# Mutations in a minibinder against a DNA-binding domain-containing protein

The target was a DNA-binding domain-containing protein.

Target sequence: MSGLLDWQRSFIDAMHRPQATPPQLGHKAGLDVYRNNIRSSLIEALKEAFPHTLTLLGEGCFSAEAASYAATSPPQDPRLSRYGQGFADALARAPALAPYRFVADIARLEHARLQVSHAAEAVPLEASDIGAVLDDQRLVQARPASRTIRCQHDVEALWQALERGEGGAPLGERGAGHWLVIRSGRQVRLRPLDAASAVLYGLLDTPTSLSQALGELADSGVAEDALGHALGTLVGHGALAVPDPAPTLLRGTP

Starting binder sequence: PSQAEKIEMIEAEQAELEKKLAVLDRIARNGEGTPKSRGDKHLLVVIYVLLYFMKRRIEKALRES

Predicted structure:
């Protein structure tokens, strides 16, 4: 009955062994040391952006995967605090991590948290506004300080344990699912979403008529009460906003 | 049933939901910020969505008559 937790513990222990990690970063001639100083700055930026992934993989394994990523993924922005947009996907493809795909889920959540923490403020759409928004065919968008992430594993307990400074927890029983990563006050929170909520949220990624988005989903076969509950869930989390006329809010990552 | 009878049936259901809407809207305003008001706000959103789809169905029935 403790087999899953023991397996996760054994994975963490294996990832922290020096021998399981990075000969590729290693012992090199003087020219390679100079080039590695530049990549060391990128590796340190990734450690700052992905602290839970670092905890799971340990220094050696993390540094090996970060170096592999940095070798083929130059910064696209002079702000290194934003570096690592493709890192979770690189971890999902890493041969050494194939049996541990949940690590990529944690990294996706960490990147989403970073994006959400830097996002602009917006006034959330309130339940009392919905009647007028539908009647007037007003535009609605996903709140800039929110993201949805599809995970292959139920990582909620693991995520919460990592947030508390604990080294791990078992994967949950839900399996693959959708998660809302959202800033509330000064905190970034993780909320499960059902499929209808996640699909509705996705249609509102850009400013869209709420009535048109609901109509599109109903025409595709989603039950009307399920759409009501999906919208109620998103509004209840504060995940939607009325578009701000200032254009800079729409410059998030693609 | 005729299109007029379909519209009448939809309008009867709409009237019942509008009564529930008025009660929930008043409760949500008076109890705003309390724990029970969050459940009421969720139900308020559900009722707005159902009323929207009832309006769509009435409009479709009118176009087809």
């Amino acid at each position: 009955m403790s087999g899953l937790l023991d397996w996760q513990r054994s994975f963490i222990d294996a990832m922290h062994r020096p021998q399981a990690t990075p000969p590729q970063l290693g012992h090199k001639a003087g020219l390679d040391v100079y080039r590695n100083n530049i990549r060391s700055s990128l590796i340190e930026a990734l450690k700052e952006a992905f602290p839970h992934t670092l905890t799971l993989l340990g220094e050696g394994c993390f540094s090996a995967e970060a170096a592999s990523y940095a070798a083929t993924s130059p910064p696209q922005d002079p702000r290194l605090s934003r570096y690592g947009q493709g890192f979770a996907d690189a971890l999902a493809r890493a041969p050494a991590l194939a049996p541990y795909r949940f690590v990529a889920d944690i990294a996706r959540l960490e990147h989403a948290r970073l994006q959400v923490s830097h996002a602009a403020e917006a006034v959330p759409l309130e339940a009392s506004d919905i009647g007028a928004v539908l009647d007037d065919q007003r535009l609605v968008q996903a709140r800039p300080a929110s993201r949805t992430i599809r995970c292959q594993h139920d990582v909620e307990a693991l995520w919460q344990a990592l947030e508390r400074g604990e080294g791990g927890a078992p994967l949950g029983e839900r399996g693959a699912g959708h998660w809302l990563v959202i800033r509330s006050g000064r905190q970034v929170r993780l909320r499960p979403l059902d499929a209808a909520s996640a699909v509705l949220y996705g249609l509102l990624d850009t400013p869209t008529s709420l009535s048109q988005a609901l109509g599109e989903l109903a025409d595709s076969g989603v039950a009307e009460d399920a759409l009501g509950h999906a919208l109620g869930t998103l509004v209840g989390h504060g995940a939607l906003a009325v578009p701000d006329p200032a254009p800079t809010l729409l410059r998030g990552t693609p | 049933p005729s299109q007029a009878e379909k519209i009448e049936m939809i309008e009867a259901e709409q009237a019942e939901l509008e009564k529930k809407l008025a009660v929930l809207d008043r409760i949500a305003r008076n109890g705003e910020g309390t724990p029970k008001s969050r459940g009421d706000k969720h139900l308020l959103v559900v009722i707005y969505v159902l009323l929207y789809f009832m309006k769509r169905r009435i409009e479709k029935a009118l176009r087809e008559s």

Each effect reflects how a structure prediction model rated the interface, so structures and outcomes alike were computed rather than measured.

1. Mutating Y to W at position 52 and K to R at position 55 left predicted binding about level with that of the starting binder, which served as the reference. The larger ring of W52 lay against target L134 and S211, as the tyrosine had. R55 formed a salt bridge with target D135, which the lysine had only grazed, but this brought no evident benefit. Neither mutation was kept.

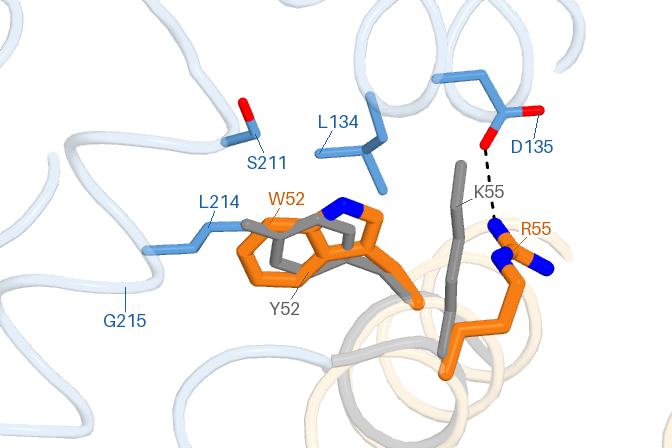
Y to W at position 52 and K to R at position 55 near target L134, D135 and S211, with old side chains gray, new ones orange and target residues blue. The close-ups each come from a single predicted structure, whose polar contacts are dashed; the text follows the consensus of the predictions, so the two can differ.

2. A variant with A to R at position 4 and Y to F at position 52 was predicted to be tolerated, and the reference stood. Position 4, in the binder's first helix, made no lasting target contact. F52 still met target L134 and S211 and also reached L214, while binder L50 lost touch with target E224. The tyrosine hydroxyl therefore appeared dispensable at this largely nonpolar patch.

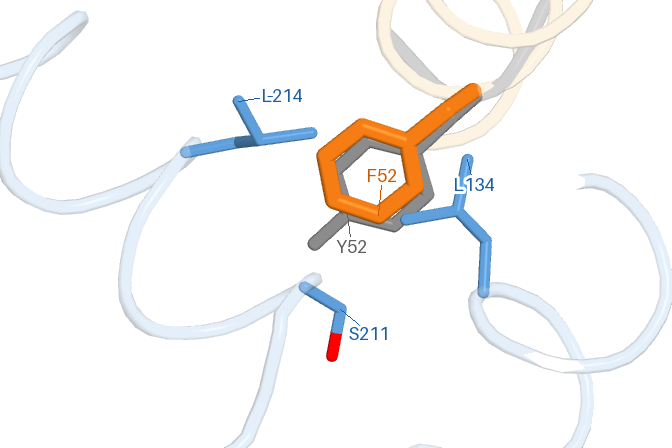
Y to F at position 52, beside target L134, S211 and L214.

3. Combining H to R at position 42, V to A at position 45, V to S at position 49 and F to Q at position 53 gave a large predicted loss and was not carried forward. In the reference, H42 hydrogen-bonded to target H229, while V45, V49 and F53 covered a hydrophobic surface including target I130, L214, L227 and L231. The model could not place the variant reliably. Smaller or more polar side chains probably covered that surface poorly, although no single mutation could be blamed.

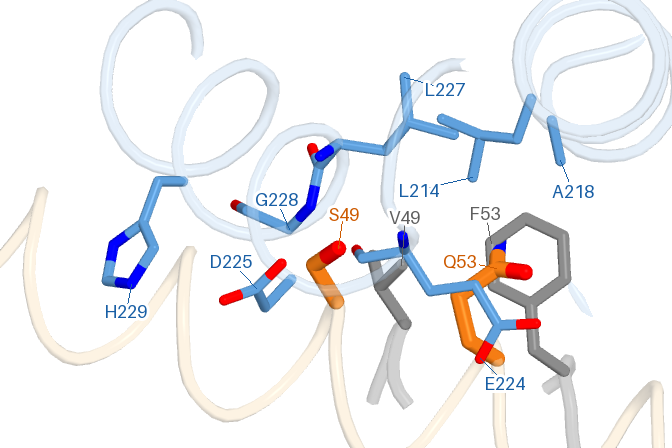
F to Q at position 53 and V to S at position 49, overlaid on the reference pose near target L214, L227 and G228.

4. The mutations K to L at position 41, L to W at position 44, V to Y at position 49 and L to H at position 50 were predicted to diminish binding sharply and were discarded. Binder K41 and L44 had rested on target A127, V49 on target L214, G228 and L231, and L50 on target E224 and D225. No dependable binding geometry emerged. One possible cause was crowding, since tyrosine needs much more room than valine against the target helix at G228.

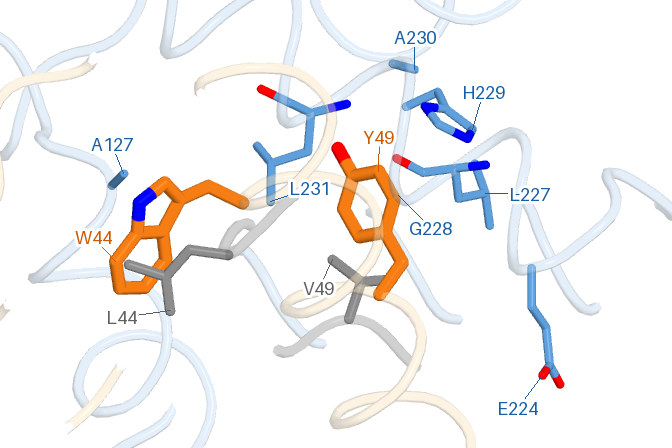
V to Y at position 49 and L to W at position 44, superimposed on the reference pose near target A127, G228 and L231.

5. Predicted affinity held steady with Y to H at position 48, L to M at position 50, K to R at position 55 and R to H at position 56. H48 preserved the tyrosine's contact with target I130 and G131, whereas M50 no longer engaged target E224 and D225. The salt bridge from binder R56 to target D219 disappeared as one formed from R55 to target D135. These changes may have been minor or may have offset each other, and none was retained.

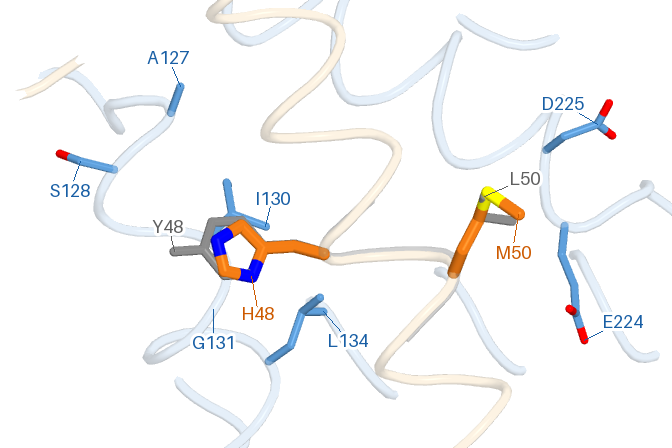
Y to H at position 48 and L to M at position 50, with target I130, G131, E224 and D225.

6. Changing T to S at position 34, R to E at position 38, K to R at position 55 and E to R at position 59 produced neither a predicted gain nor a loss. Binder positions 34, 38 and 59 had no stable target partner before or after, which may explain why even charge reversals were accommodated. R55 again paired with target D135 without apparent benefit, and the reference was unchanged.

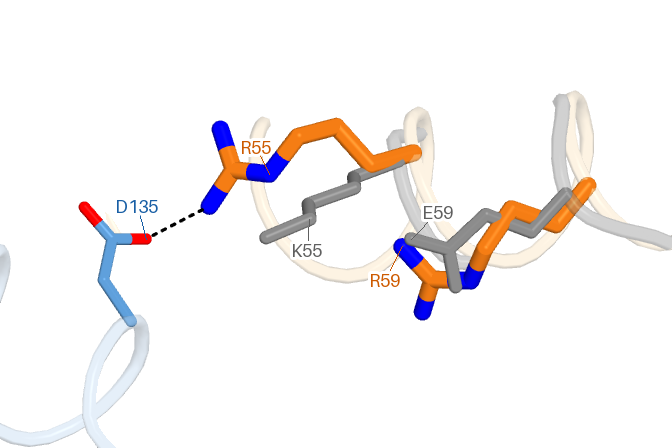
K to R at position 55 and E to R at position 59, shown with target D135.

7. With Y to H at position 48 and R to S at position 56, the variant was about as likely to bind, by the model, and was not adopted. H48 again sat against target I130 and G131. The short, uncharged serine gave up the salt bridge to target D219, this time with no new bridge elsewhere, suggesting that this charge pair contributed little.

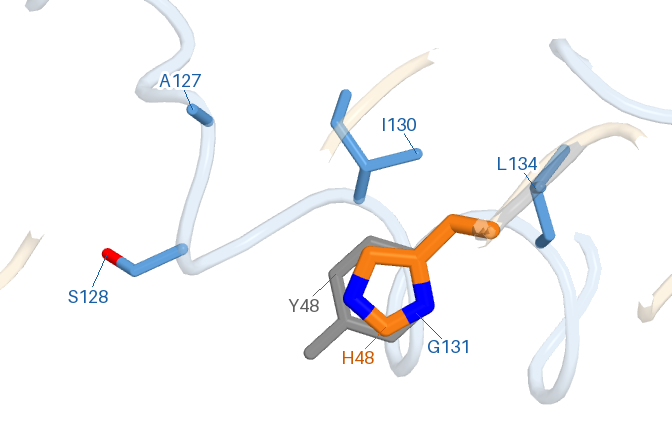
Y to H at position 48, near target I130, G131 and L134.

8. Predicted affinity decreased greatly after mutation of V to E at position 45 and F to V at position 53, so the reference remained. V45 had nestled among target A127, I130, L231, G232 and V235, and F53 had spanned target L214, A218, E224 and L227. The variant's placement was uncertain. Burying a carboxylate among nonpolar residues is costly, and valine lacks the reach of a phenyl ring, so either mutation could have been responsible.

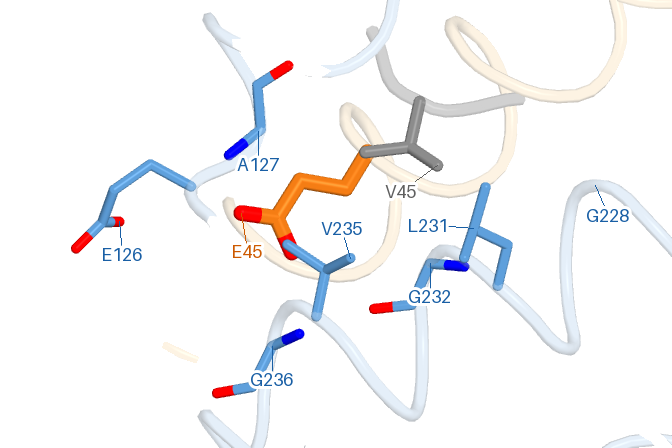
V to E at position 45, laid over the reference pose near target A127, L231, G232 and V235.

9. A variant carrying H to Y at position 42, V to M at position 45, L to H at position 50 and R to Y at position 56 was predicted to be severely damaging and was dropped. The model found no convincing arrangement for the complex. Although hydrophobic, methionine may have been too long for the valine's site by target L231 and G232. The original contacts of H42, L50 and R56, with target H229, D225 and D219 respectively, were also at stake, leaving the cause unresolved.

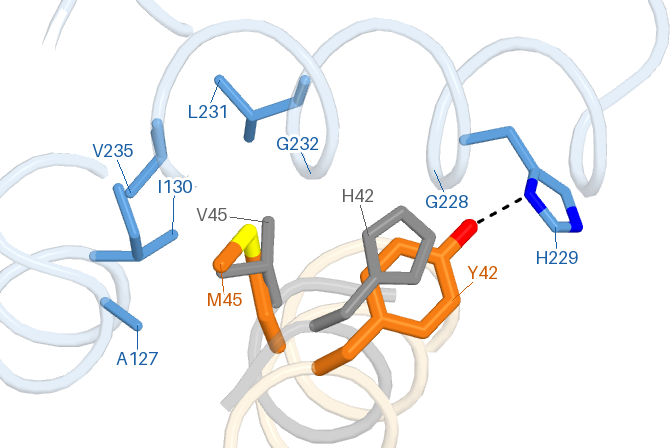
V to M at position 45 and H to Y at position 42, with target I130, H229, L231 and G232.

10. Mutating V to N at position 45 and F to G at position 53 made the binder far less likely to bind, by the model, and neither mutation was kept. The variant could not be positioned with confidence. Asparagine would bring a polar amide to target I130 and L231, while glycine would leave target L214 and L227 uncovered and could loosen the binder's helix. As in variant 8, at least one of these positions appeared essential.

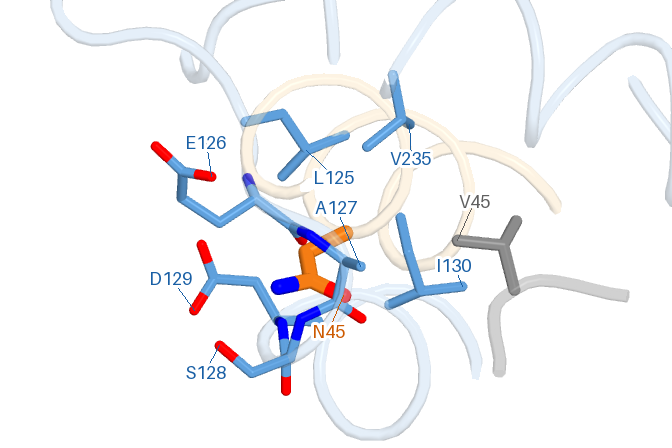
V to N at position 45, placed on the reference pose near target A127, I130 and V235.

11. Together, Q to M at position 14, E to T at position 18, S to V at position 37 and Y to W at position 52 were predicted to boost binding, and this variant became the reference. Of these, only W52 consistently touched the target, adding G215 to its neighbors L134 and S211. However, the same tryptophan had brought no gain in variant 1. The other mutations may have acted through the binder's own structure, but the contacts did not settle the cause.

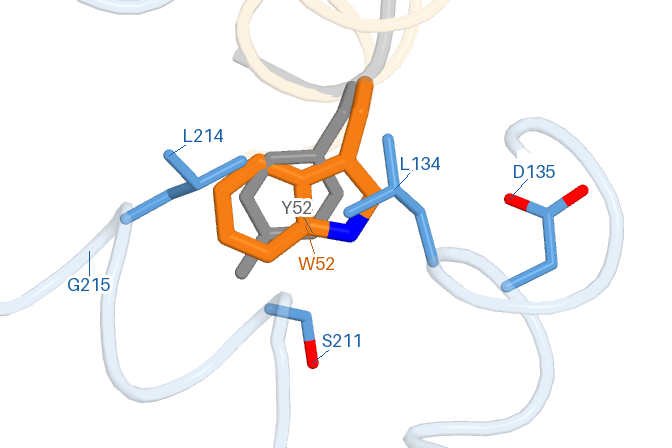
Y to W at position 52, beside target L134, S211 and G215.

12. Against the new reference, A to E at position 4 and K to R at position 55 made little difference to predicted binding and were not retained. Position 4 still had no regular target partner. K55 already formed a salt bridge with target D135 in this reference, so arginine simply supplied another positive group for the same pairing.

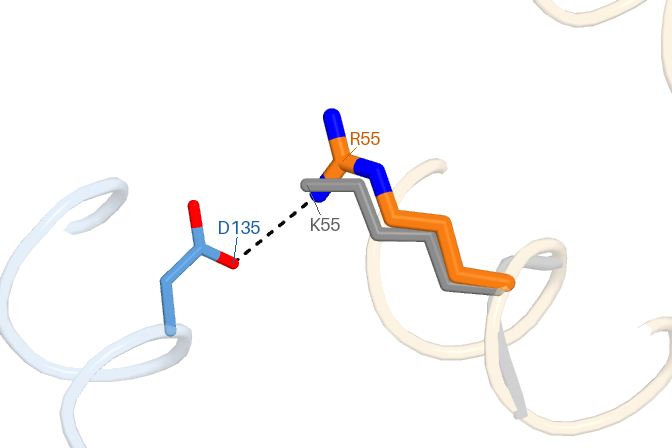
K to R at position 55, next to target D135.

13. The pair K to R at position 19 and G to N at position 33 was predicted to be advantageous and was carried into the reference. Neither residue engaged the target directly, but contacts shifted elsewhere. In the binder's first helix, L21 settled against target A127 and S128, and D25 approached the similarly charged target E126. In its second helix, K41, L44 and V45 lost contact with target A127. The gain may have come from recruiting the first helix, although how either mutation caused this was unclear.

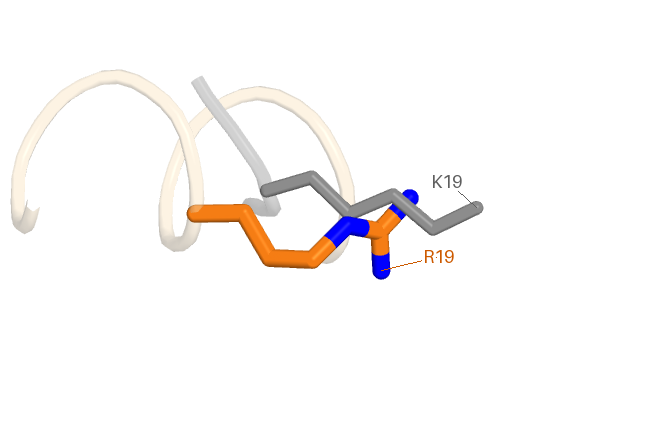
K to R at position 19, with the previous binder overlaid on the new pose and no target residue near enough to draw.

14. Mutations of V to T at position 37, L to E at position 43, Y to L at position 48 and W to Y at position 52 were predicted to be tolerated but did not displace the reference. Binder positions 37 and 43 made no persistent target contact. L48 kept target I130 but lost G131 and L134, and Y52 kept target L134 and S211 but lost L214. The extra coverage from the larger side chains thus seemed unnecessary.

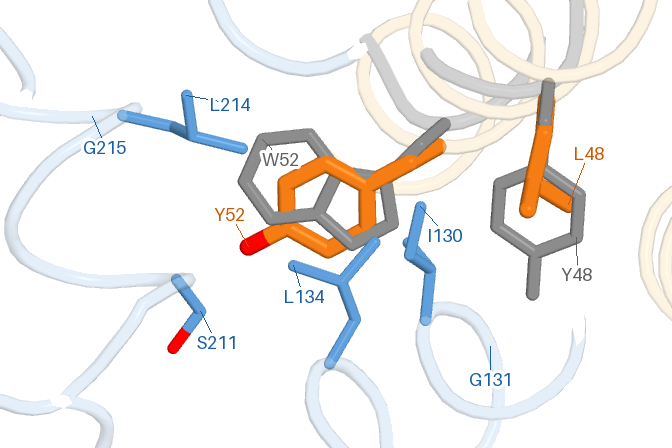
W to Y at position 52 and Y to L at position 48, with target I130, L134, S211 and L214.

15. D to L at position 25 and V to H at position 49 led to a steep predicted loss and were rejected. Despite lying near the negative target E126, D25 had hydrogen-bonded to the backbone of target A127 and S128 and to the S128 side chain, which a leucine side chain cannot do. Histidine put a bulkier, polar ring where V49 had met target G228. With no trustworthy model of the complex, both lost hydrogen bonds and crowding remained plausible causes.

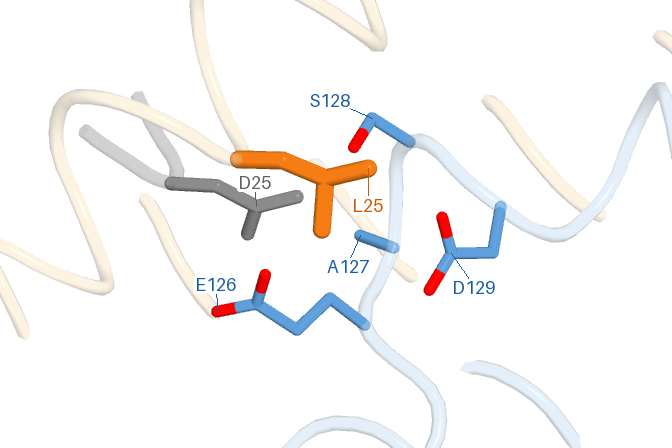
D to L at position 25, superimposed on the reference pose near target E126, A127 and S128.

16. With L to Y at position 21 and V to L at position 46, predicted affinity decreased, and the reference stood. Y21 still lay on target A127 and S128, and L46 reached target D225 as well as G228 and H229. Binder D25, however, lost its hydrogen bond to the backbone of target A127. One or both larger side chains may have disturbed a close fit.

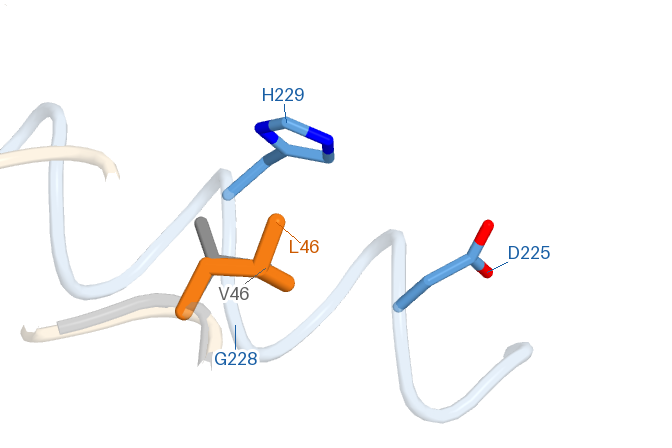
V to L at position 46, beside target D225, G228 and H229.

17. A variant with A to D at position 22, R to L at position 29, H to Y at position 42 and V to T at position 46 was predicted to diminish binding and was set aside. Y42 preserved the histidine's contacts, including a hydrogen bond to target H229, and T46 added one to the backbone of target G228. L29 lost the salt bridge to target E126, while position 22 still only brushed target S128. Among other shifts, binder R38 approached the positive target R191, and L50 left target E224. Poorer charge pairing may have outweighed the new hydrogen bond.

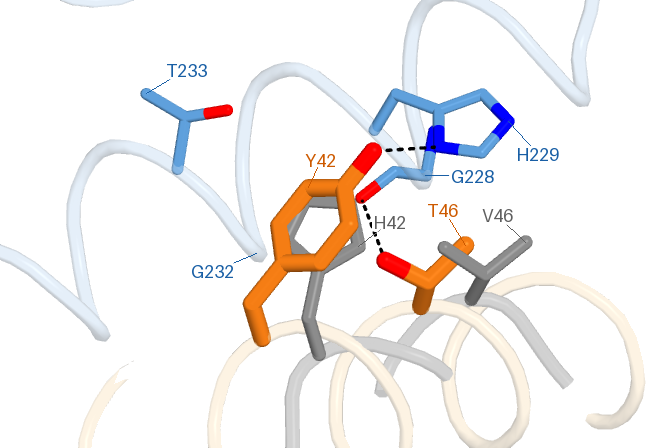
H to Y at position 42 and V to T at position 46, with target G228, H229, G232 and T233.

18. Y to L at position 48 and W to Y at position 52 left predicted affinity essentially unchanged and were not adopted. As in variant 14, L48 touched only target I130, and Y52 met target L134 and S211 without reaching L214. Binder K55 also gained a salt bridge to target D135. The result again suggested that positions 48 and 52 accepted smaller side chains.

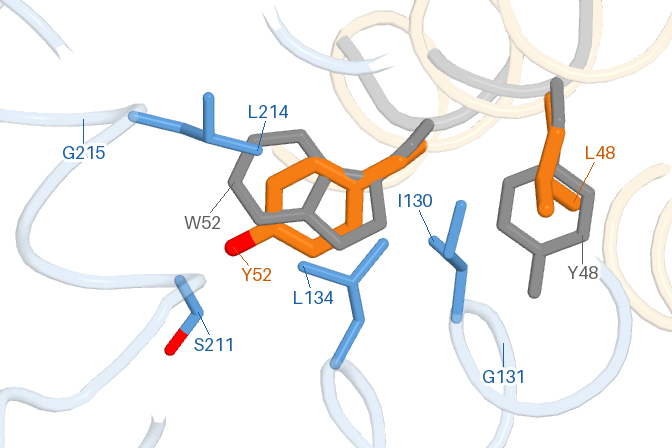
W to Y at position 52 and Y to L at position 48, near target I130, G131, L134 and S211.

Variant 13 was the best design overall, with a confidently modelled interface and a large predicted gain over the start. It carried M14, T18, V37 and W52 from variant 11, together with R19 and N33.

Final binder sequence: PSQAEKIEMIEAEMAELTRKLAVLDRIARNGENTPKVRGDKHLLVVIYVLLWFMKRRIEKALRES

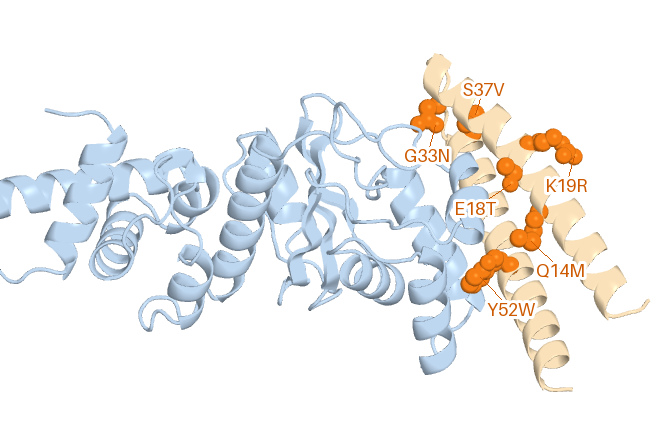
The whole final complex, with the target pale blue, the binder pale orange and side chains that differ from the start as orange spheres.

For this target, the predictions favored a hydrophobic helical face, with compact valines at binder positions 45 and 49 against target I130, G228, L231 and G232, and a large nonpolar ring at position 53 against target L214, A218 and L227. Every variant altering this trio suffered a large predicted loss, though each carried more than one mutation. Polar or charged residues there, added bulk at 45 or 49, and a smaller side chain at 53 appeared best avoided.

Around that core, the predictions favored a hydrogen-bond acceptor such as D25 for target A127 and S128, a positive R29 for target E126, and a hydrogen-bonding ring at position 42 for target H229, with binder L21 and V46 left unenlarged. These preferences were also inferred from combined mutations. Binder position 48 accepted Y, H or L, position 52 accepted each aromatic residue tried, and salt bridges from positions 55 and 56 seemed optional. Both predicted gains involved mutations outside the contact surface, so such positions merited exploration while the hydrophobic face was kept intact.